# Nanobody variants against a Patescibacteria ribonucleoside-diphosphate reductase

Target, ribonucleoside-diphosphate reductase from the Patescibacteria group (possibly a single domain): MQNPIELTRRRLPDERKGFIHRFQIEGGHKGYITVGIYEDGTPGELFIVMSKGGSTLSGLMDTIAVSVSMLLQHGVPLKLLVKKFANTRFEPFGQTSNLCIPEATSISDYIFRWLGMKFLSLEELTEIGVLTKCHQCEKVIVGENTSYTCIACLSH

Starting nanobody, numbered sequentially: EVQLQASGGGFVQPGGSLRLSCAASGYLSDLFAVGWFRQAPGKEREFVSAIRIGINGDTYYADSVKGRFTISRDNSKNTVYLQMNSLRAEDTATYYCAPAVPLSARSLREYYDYWGQGTQVTVSS

Predicted structure:
Amino acid sequence: MQNPIELTRRRLPDERKGFIHRFQIEGGHKGYITVGIYEDGTPGELFIVMSKGGSTLSGLMDTIAVSVSMLLQHGVPLKLLVKKFANTRFEPFGQTSNLCIPEATSISDYIFRWLGMKFLSLEELTEIGVLTKCHQCEKVIVGENTSYTCIACLSH
Amino acid sequence: EVQLQASGGGFVQPGGSLRLSCAASGYLSDLFAVGWFRQAPGKEREFVSAIRIGINGDTYYADSVKGRFTISRDNSKNTVYLQMNSLRAEDTATYYCAPAVPLSARSLREYYDYWGQGTQVTVSS
Repeated sequence: MQNPIELTRRRLPDERKGFIHRFQIEGGHKGYITVGIYEDGTPGELFIVMSKGGSTLSGLMDTIAVSVSMLLQHGVPLKLLVKKFANTRFEPFGQTSNLCIPEATSISDYIFRWLGMKFLSLEELTEIGVLTKCHQCEKVIVGENTSYTCIACLSH
Repeated sequence: EVQLQASGGGFVQPGGSLRLSCAASGYLSDLFAVGWFRQAPGKEREFVSAIRIGINGDTYYADSVKGRFTISRDNSKNTVYLQMNSLRAEDTATYYCAPAVPLSARSLREYYDYWGQGTQVTVSS
């Protein structure tokens, strides 16, 4: 009797829909995220292309993208990946061109926050700690360590 | 950068309905959420409703408008709508739409820079 269960890879069709997202992080670090989606709207592949930078950074981003694509195609929920990789800290980091993600602690932090905000519900984002609740109205606000004003009650 | 413009206000009797529109000049898909806010004379601006942009279209409502107002979006027209039913005198205000990032902003000053002209809603008999 074989003990291991062989996981089935859910490939995307040859023709697929997706999102291409351009981003910029402080220090001139520009790139693109390409996400292929299944017909049910869930993500199944990821590409990360840096516009400029050293071969090490580009190679690591390619490795992350392939690894995430394989995990998604083997049924790993996106929320687990976002929980694991958001808030990672390494260079380059800093202010971003995205109003929804004004600062990122690394390119990985940016990418997984963007994926979460694109595909996860507010409940899921709160559950995994990407967003948190306002102290006064308990509505969802930007994550911890922010001095943002809660839009729901216009208080801070 | 996305700019938002509110329209569709007017005069209506109590119990009546209006539909407000929030048209984006850039890509609506570049926003996390769009919110409706209102301000009556002599009062602070207050939250009315918000909708997530993207795959998840979750909606949020202030308690005072739940069951009467419905927020929706039409990506093909790059517009967010606020359907206001069963209107009451206390709904009289100038209504604004703005990015709701993720229901908070880095500062009130930065956030208010996104608010454009409002649209007046007047509910009177």

All structures and binding effects here were computed, not measured.

## L103F/S104A/L108S

L103F/S104A/L108S was predicted to be deleterious, and the starting design remained the current lead. In CDR3, L103 had shared a backbone hydrogen bond with target I151, S104 had bonded to target V142 and packed against I141 and Y148, and L108 had grazed target T149. Alanine lacks serine's hydroxyl, but the variant could not be placed reliably, leaving the cause uncertain.

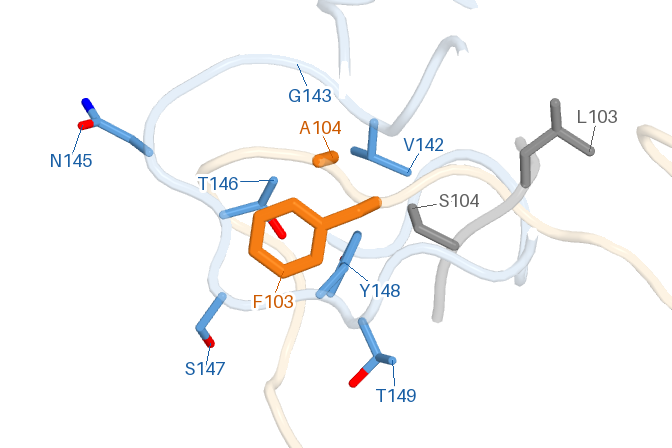
L103F and S104A overlaid on the earlier pose near target V142, Y148 and T149, with old side chains gray, new ones orange and target residues blue. Throughout, dashed lines are the polar contacts of just the one model drawn; some don't hold up in repeat predictions, and the text doesn't count them.

## A33I/A105S

With A33I/A105S the modelled interface improved, making this the current lead. CDR1's A33 had lacked a stable contact, whereas isoleucine reached target L122 and I151, plausibly filling hydrophobic space. In CDR3, position 105 lost its backbone bond to target T149. The pose shifted, bringing framework F37 against target L154 and F47 against target I151.

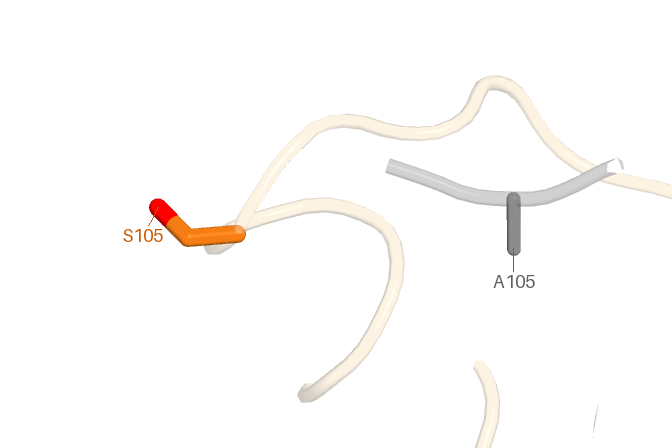
A105S, with the old binder overlaid on the new pose and no target residue near enough to draw.

## L103M/R106G

The L103M/R106G variant was predicted to bind more weakly and was dropped. Position 103 lost its slight contact with target T149, while glycine, replacing an unengaged R106, formed a backbone bond to target T132. As the pose moved, binder V101 left target L99 and F37 left target L154, perhaps outweighing the gains.

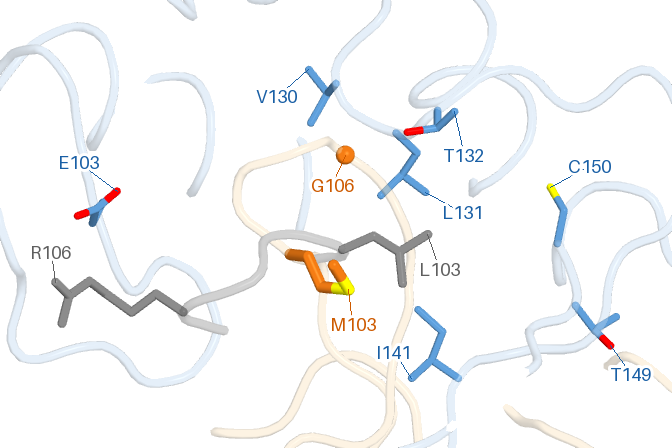
L103M and R106G near target L131, T132 and T149.

## N56R/A100I/L108V

N56R/A100I/L108V was predicted to be beneficial and became the current lead. CDR2's N56 had been unengaged, but arginine hydrogen-bonded to the backbone of target F119 and lay along F119, L120 and S121, as its long chain and polar tip allow. In CDR3, position 100 still touched target I151, and 108 lost target H156. Binder F32 traded target L122 and L125 for I101 and W114. No change was tested alone.

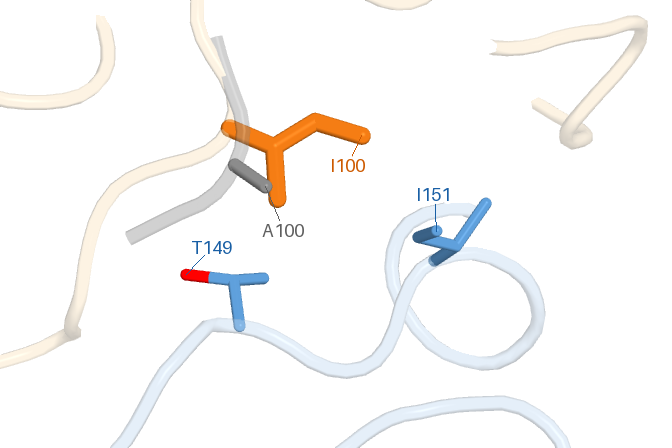
A100I beside target T149 and I151.

## L31W/R56Y

L31W/R56Y was inferior by the score and was not kept. Tryptophan turned CDR1's glancing contact with target L99 and C100 into real packing. Tyrosine retained arginine's neighbors but not its bond to target F119, and binder I55 lost target F19. The added aromatic surface apparently did not repay these losses.

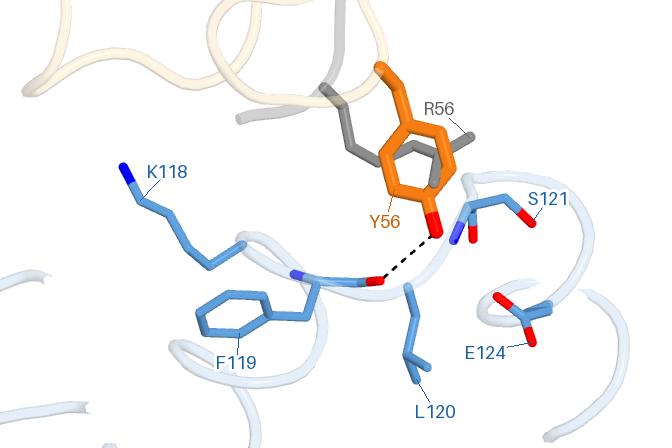
R56Y beside target F119, L120 and S121.

## V101P/P102L

The modelled interface deteriorated sharply with V101P/P102L, so the current lead stood. Position 101 moved from target L99 to C100. Binder P102 had nestled among target C100, P102, S147 and Y148, whereas leucine met only M117. Relocating a proline probably reshaped CDR3, consistent with the shifted pose.

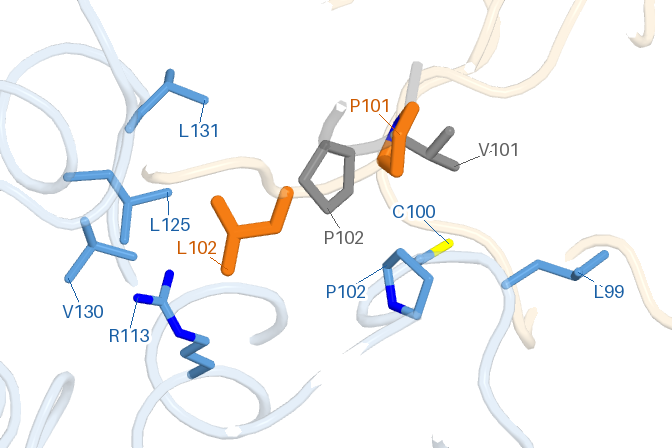
V101P and P102L near target L99, C100 and L131, with the old binder overlaid on the new pose.

## F32L/R106S

F32L/R106S was predicted to bind far more weakly and was discarded. The F32 ring had spanned target C100, I101, W114 and M117, and the smaller leucine kept only M117. R106 had bonded to the backbone of target T96 and rested on target P102, while serine merely brushed target E103. Either loss could have contributed.

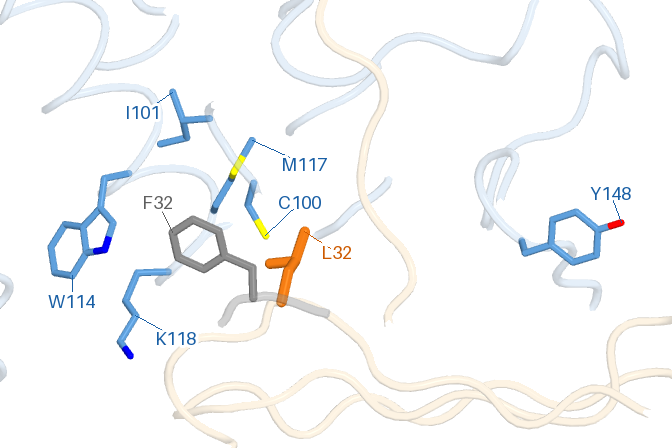
F32L among target C100, I101, W114 and M117.

## L31R/R52N/S104N

L31R/R52N/S104N was predicted to be strongly deleterious and was rejected. L31 had lightly touched target L99 and C100, and S104 had no lasting partner. CDR2's R52, however, had bonded to the backbones of target M117 and L120 and packed against L122. Asparagine may be too short for that role, though no reliable pose emerged to show it.

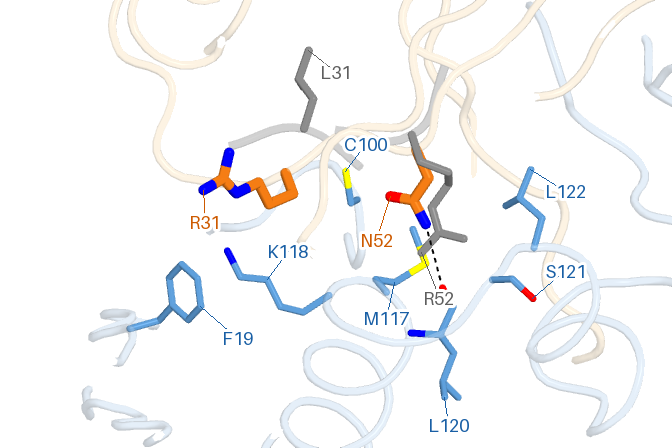
L31R and R52N near target C100, M117, L120 and L122.

## D113K/Y114T

D113K/Y114T was superior by the score and took over as the current lead. At the end of CDR3, neither residue at 113 engaged the target, and threonine gave up Y114's contact with target L99. The charge became more positive, but the contacts did not explain the gain.

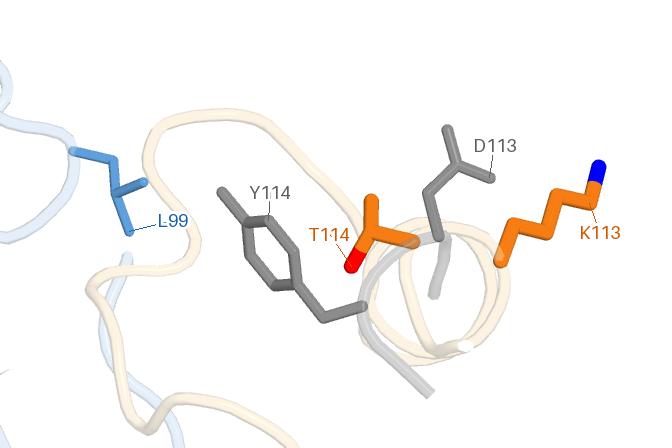
D113K and Y114T, with target L99.

## I33A/R56N

Restoring two starting residues through I33A/R56N made the modelled interface deteriorate greatly, so I33 and R56 stayed. In a different pose, alanine lost target L122, and asparagine replaced packing along target F119, L120 and S121 with a bond to the L120 backbone. This supported the longer side chains as a pair.

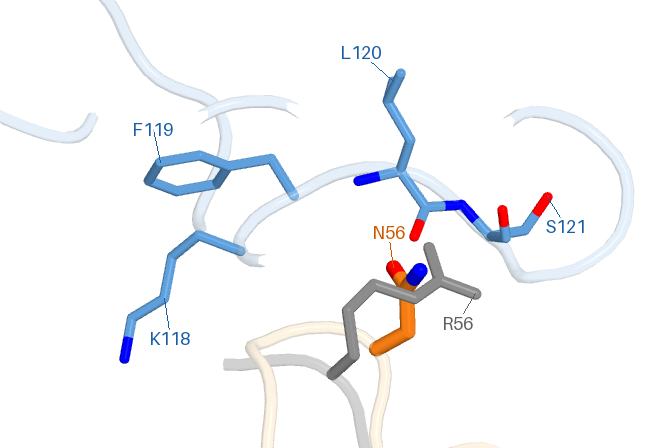
R56N near target F119, L120 and S121.

## F32L/R52F

Much weaker binding was predicted for F32L/R52F, which was set aside. Leucine held target C100 and M117 but lost I101 and W114. Phenylalanine touched target M117 but could not supply arginine's hydrogen bonds. Binder I55 gained a backbone bond to target K118, apparently too little compensation.

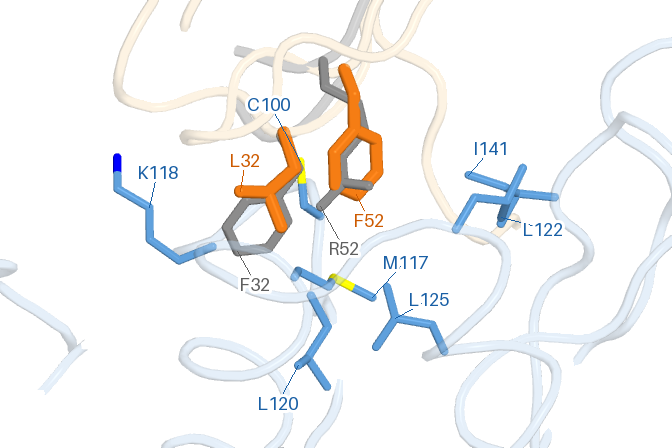
F32L and R52F near target C100, M117, L120 and L122.

## V101Y/Y111L

V101Y/Y111L was predicted to bind more tightly and became the current lead. Tyrosine covered target L99 and C100 as valine had, and position 111 remained unengaged. The benefit may have come from the accompanying pose shift: framework F47 gained target L154, Y60 gained target I151, and binder P102 exchanged target C100 and P102 for M117.

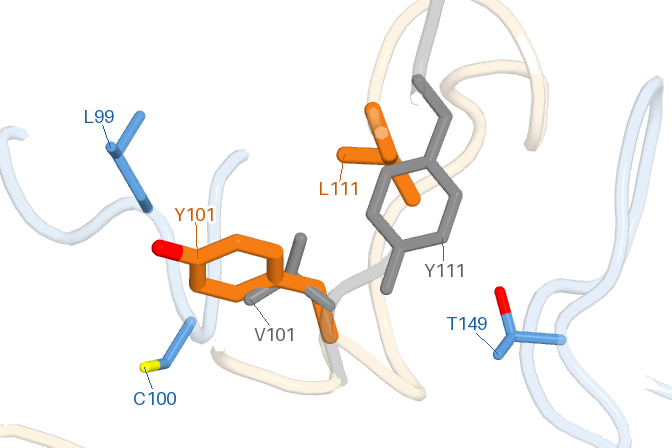
V101Y and Y111L near target L99, C100 and T149.

## A50G/Y101I

A50G/Y101I was inferior by the score, leaving the current lead in place. CDR2 position 50 made no stable contact either way. Isoleucine only skimmed target L99 and T149, and binder F32 slipped off target I101 and W114. Since valine had packed well from 101, side-chain size alone seemed an inadequate explanation.

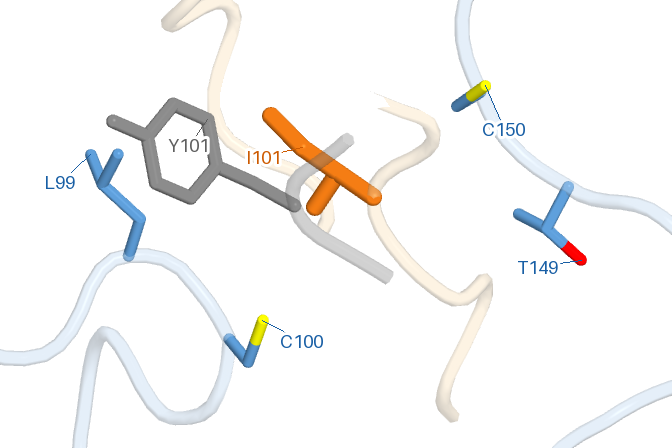
Y101I near target L99, C100 and T149.

## D30E/Y101G/S105I

The modelled interface deteriorated markedly with D30E/Y101G/S105I, and none was retained. CDR1 position 30 lost a faint contact with target C100, and glycine gave up tyrosine's packing on target L99 and C100. Position 105 swapped a bond to target T146 for one to S147 and packed against T149. Glycine may also have loosened CDR3, as the pose shifted.

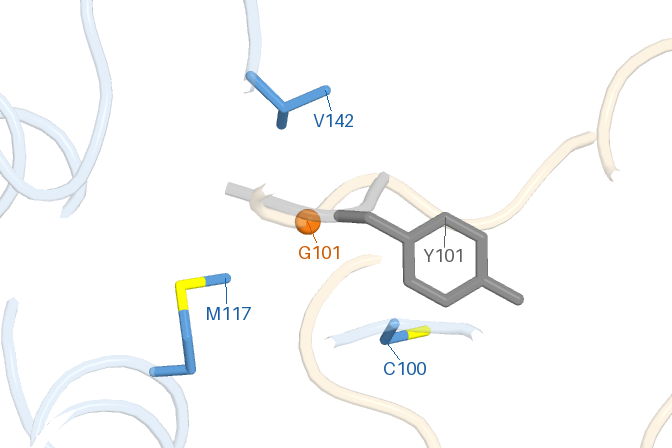
Y101G near target C100, M117 and V142, with the old binder overlaid on the new pose.

## F32Y/P102G

F32Y/P102G was predicted to be highly deleterious and was not adopted. Tyrosine lost target I101 and W114 while gaining L122, perhaps because its hydroxyl suited that hydrophobic site poorly. Glycine gave up proline's packing on target M117 and V142 and its backbone bond to G143. The shifted pose also put binder D58 near the like-charged target E123.

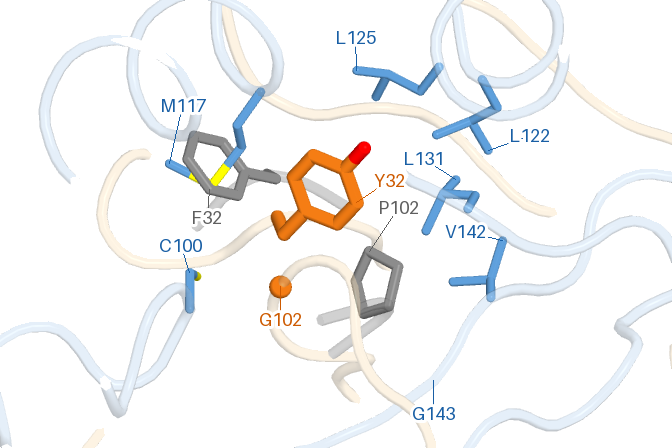
F32Y and P102G near target M117, L122, V142 and G143.

## The resulting design

The best design carried A33I/N56R/A100I/V101Y/A105S/L108V/Y111L/D113K/Y114T. It was far superior to the start by the score, with a confidently modelled interface.

Final sequence: EVQLQASGGGFVQPGGSLRLSCAASGYLSDLFIVGWFRQAPGKEREFVSAIRIGIRGDTYYADSVKGRFTISRDNSKNTVYLQMNSLRAEDTATYYCAPIYPLSSRSVRELYKTWGQGTQVTVSS

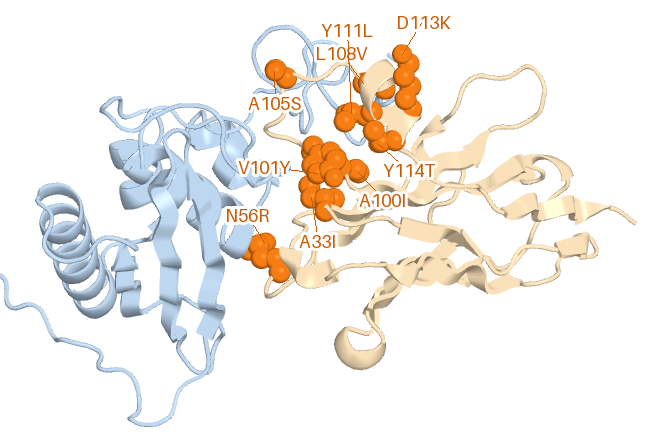
The final complex, with the target pale blue, the binder pale orange and side chains differing from the start as orange spheres.

## What the predictions favor

The predictions favored hydrophobic packing combined with hydrogen bonds to the target's backbone. Binder F32 supplied a nonpolar ring against target C100, I101, W114 and M117, and I33 covered target L122. In CDR2, long hydrogen-bond donors were preferred: R52 for target M117 and L120, and R56 for target F119, with I55 packing alongside. CDR3 did best with tyrosine at 101 over target L99 and C100, and proline at 102 against target M117 and V142. Hydrophobic framework residues F37, F47 and Y60 covered the target's I151 and L154 patch.

Every variant replacing binder F32, R52 or P102 fared far worse, as did those with glycine or proline at 101. These are the changes the predictions most discouraged, although each came with others and its individual cost remains an inference.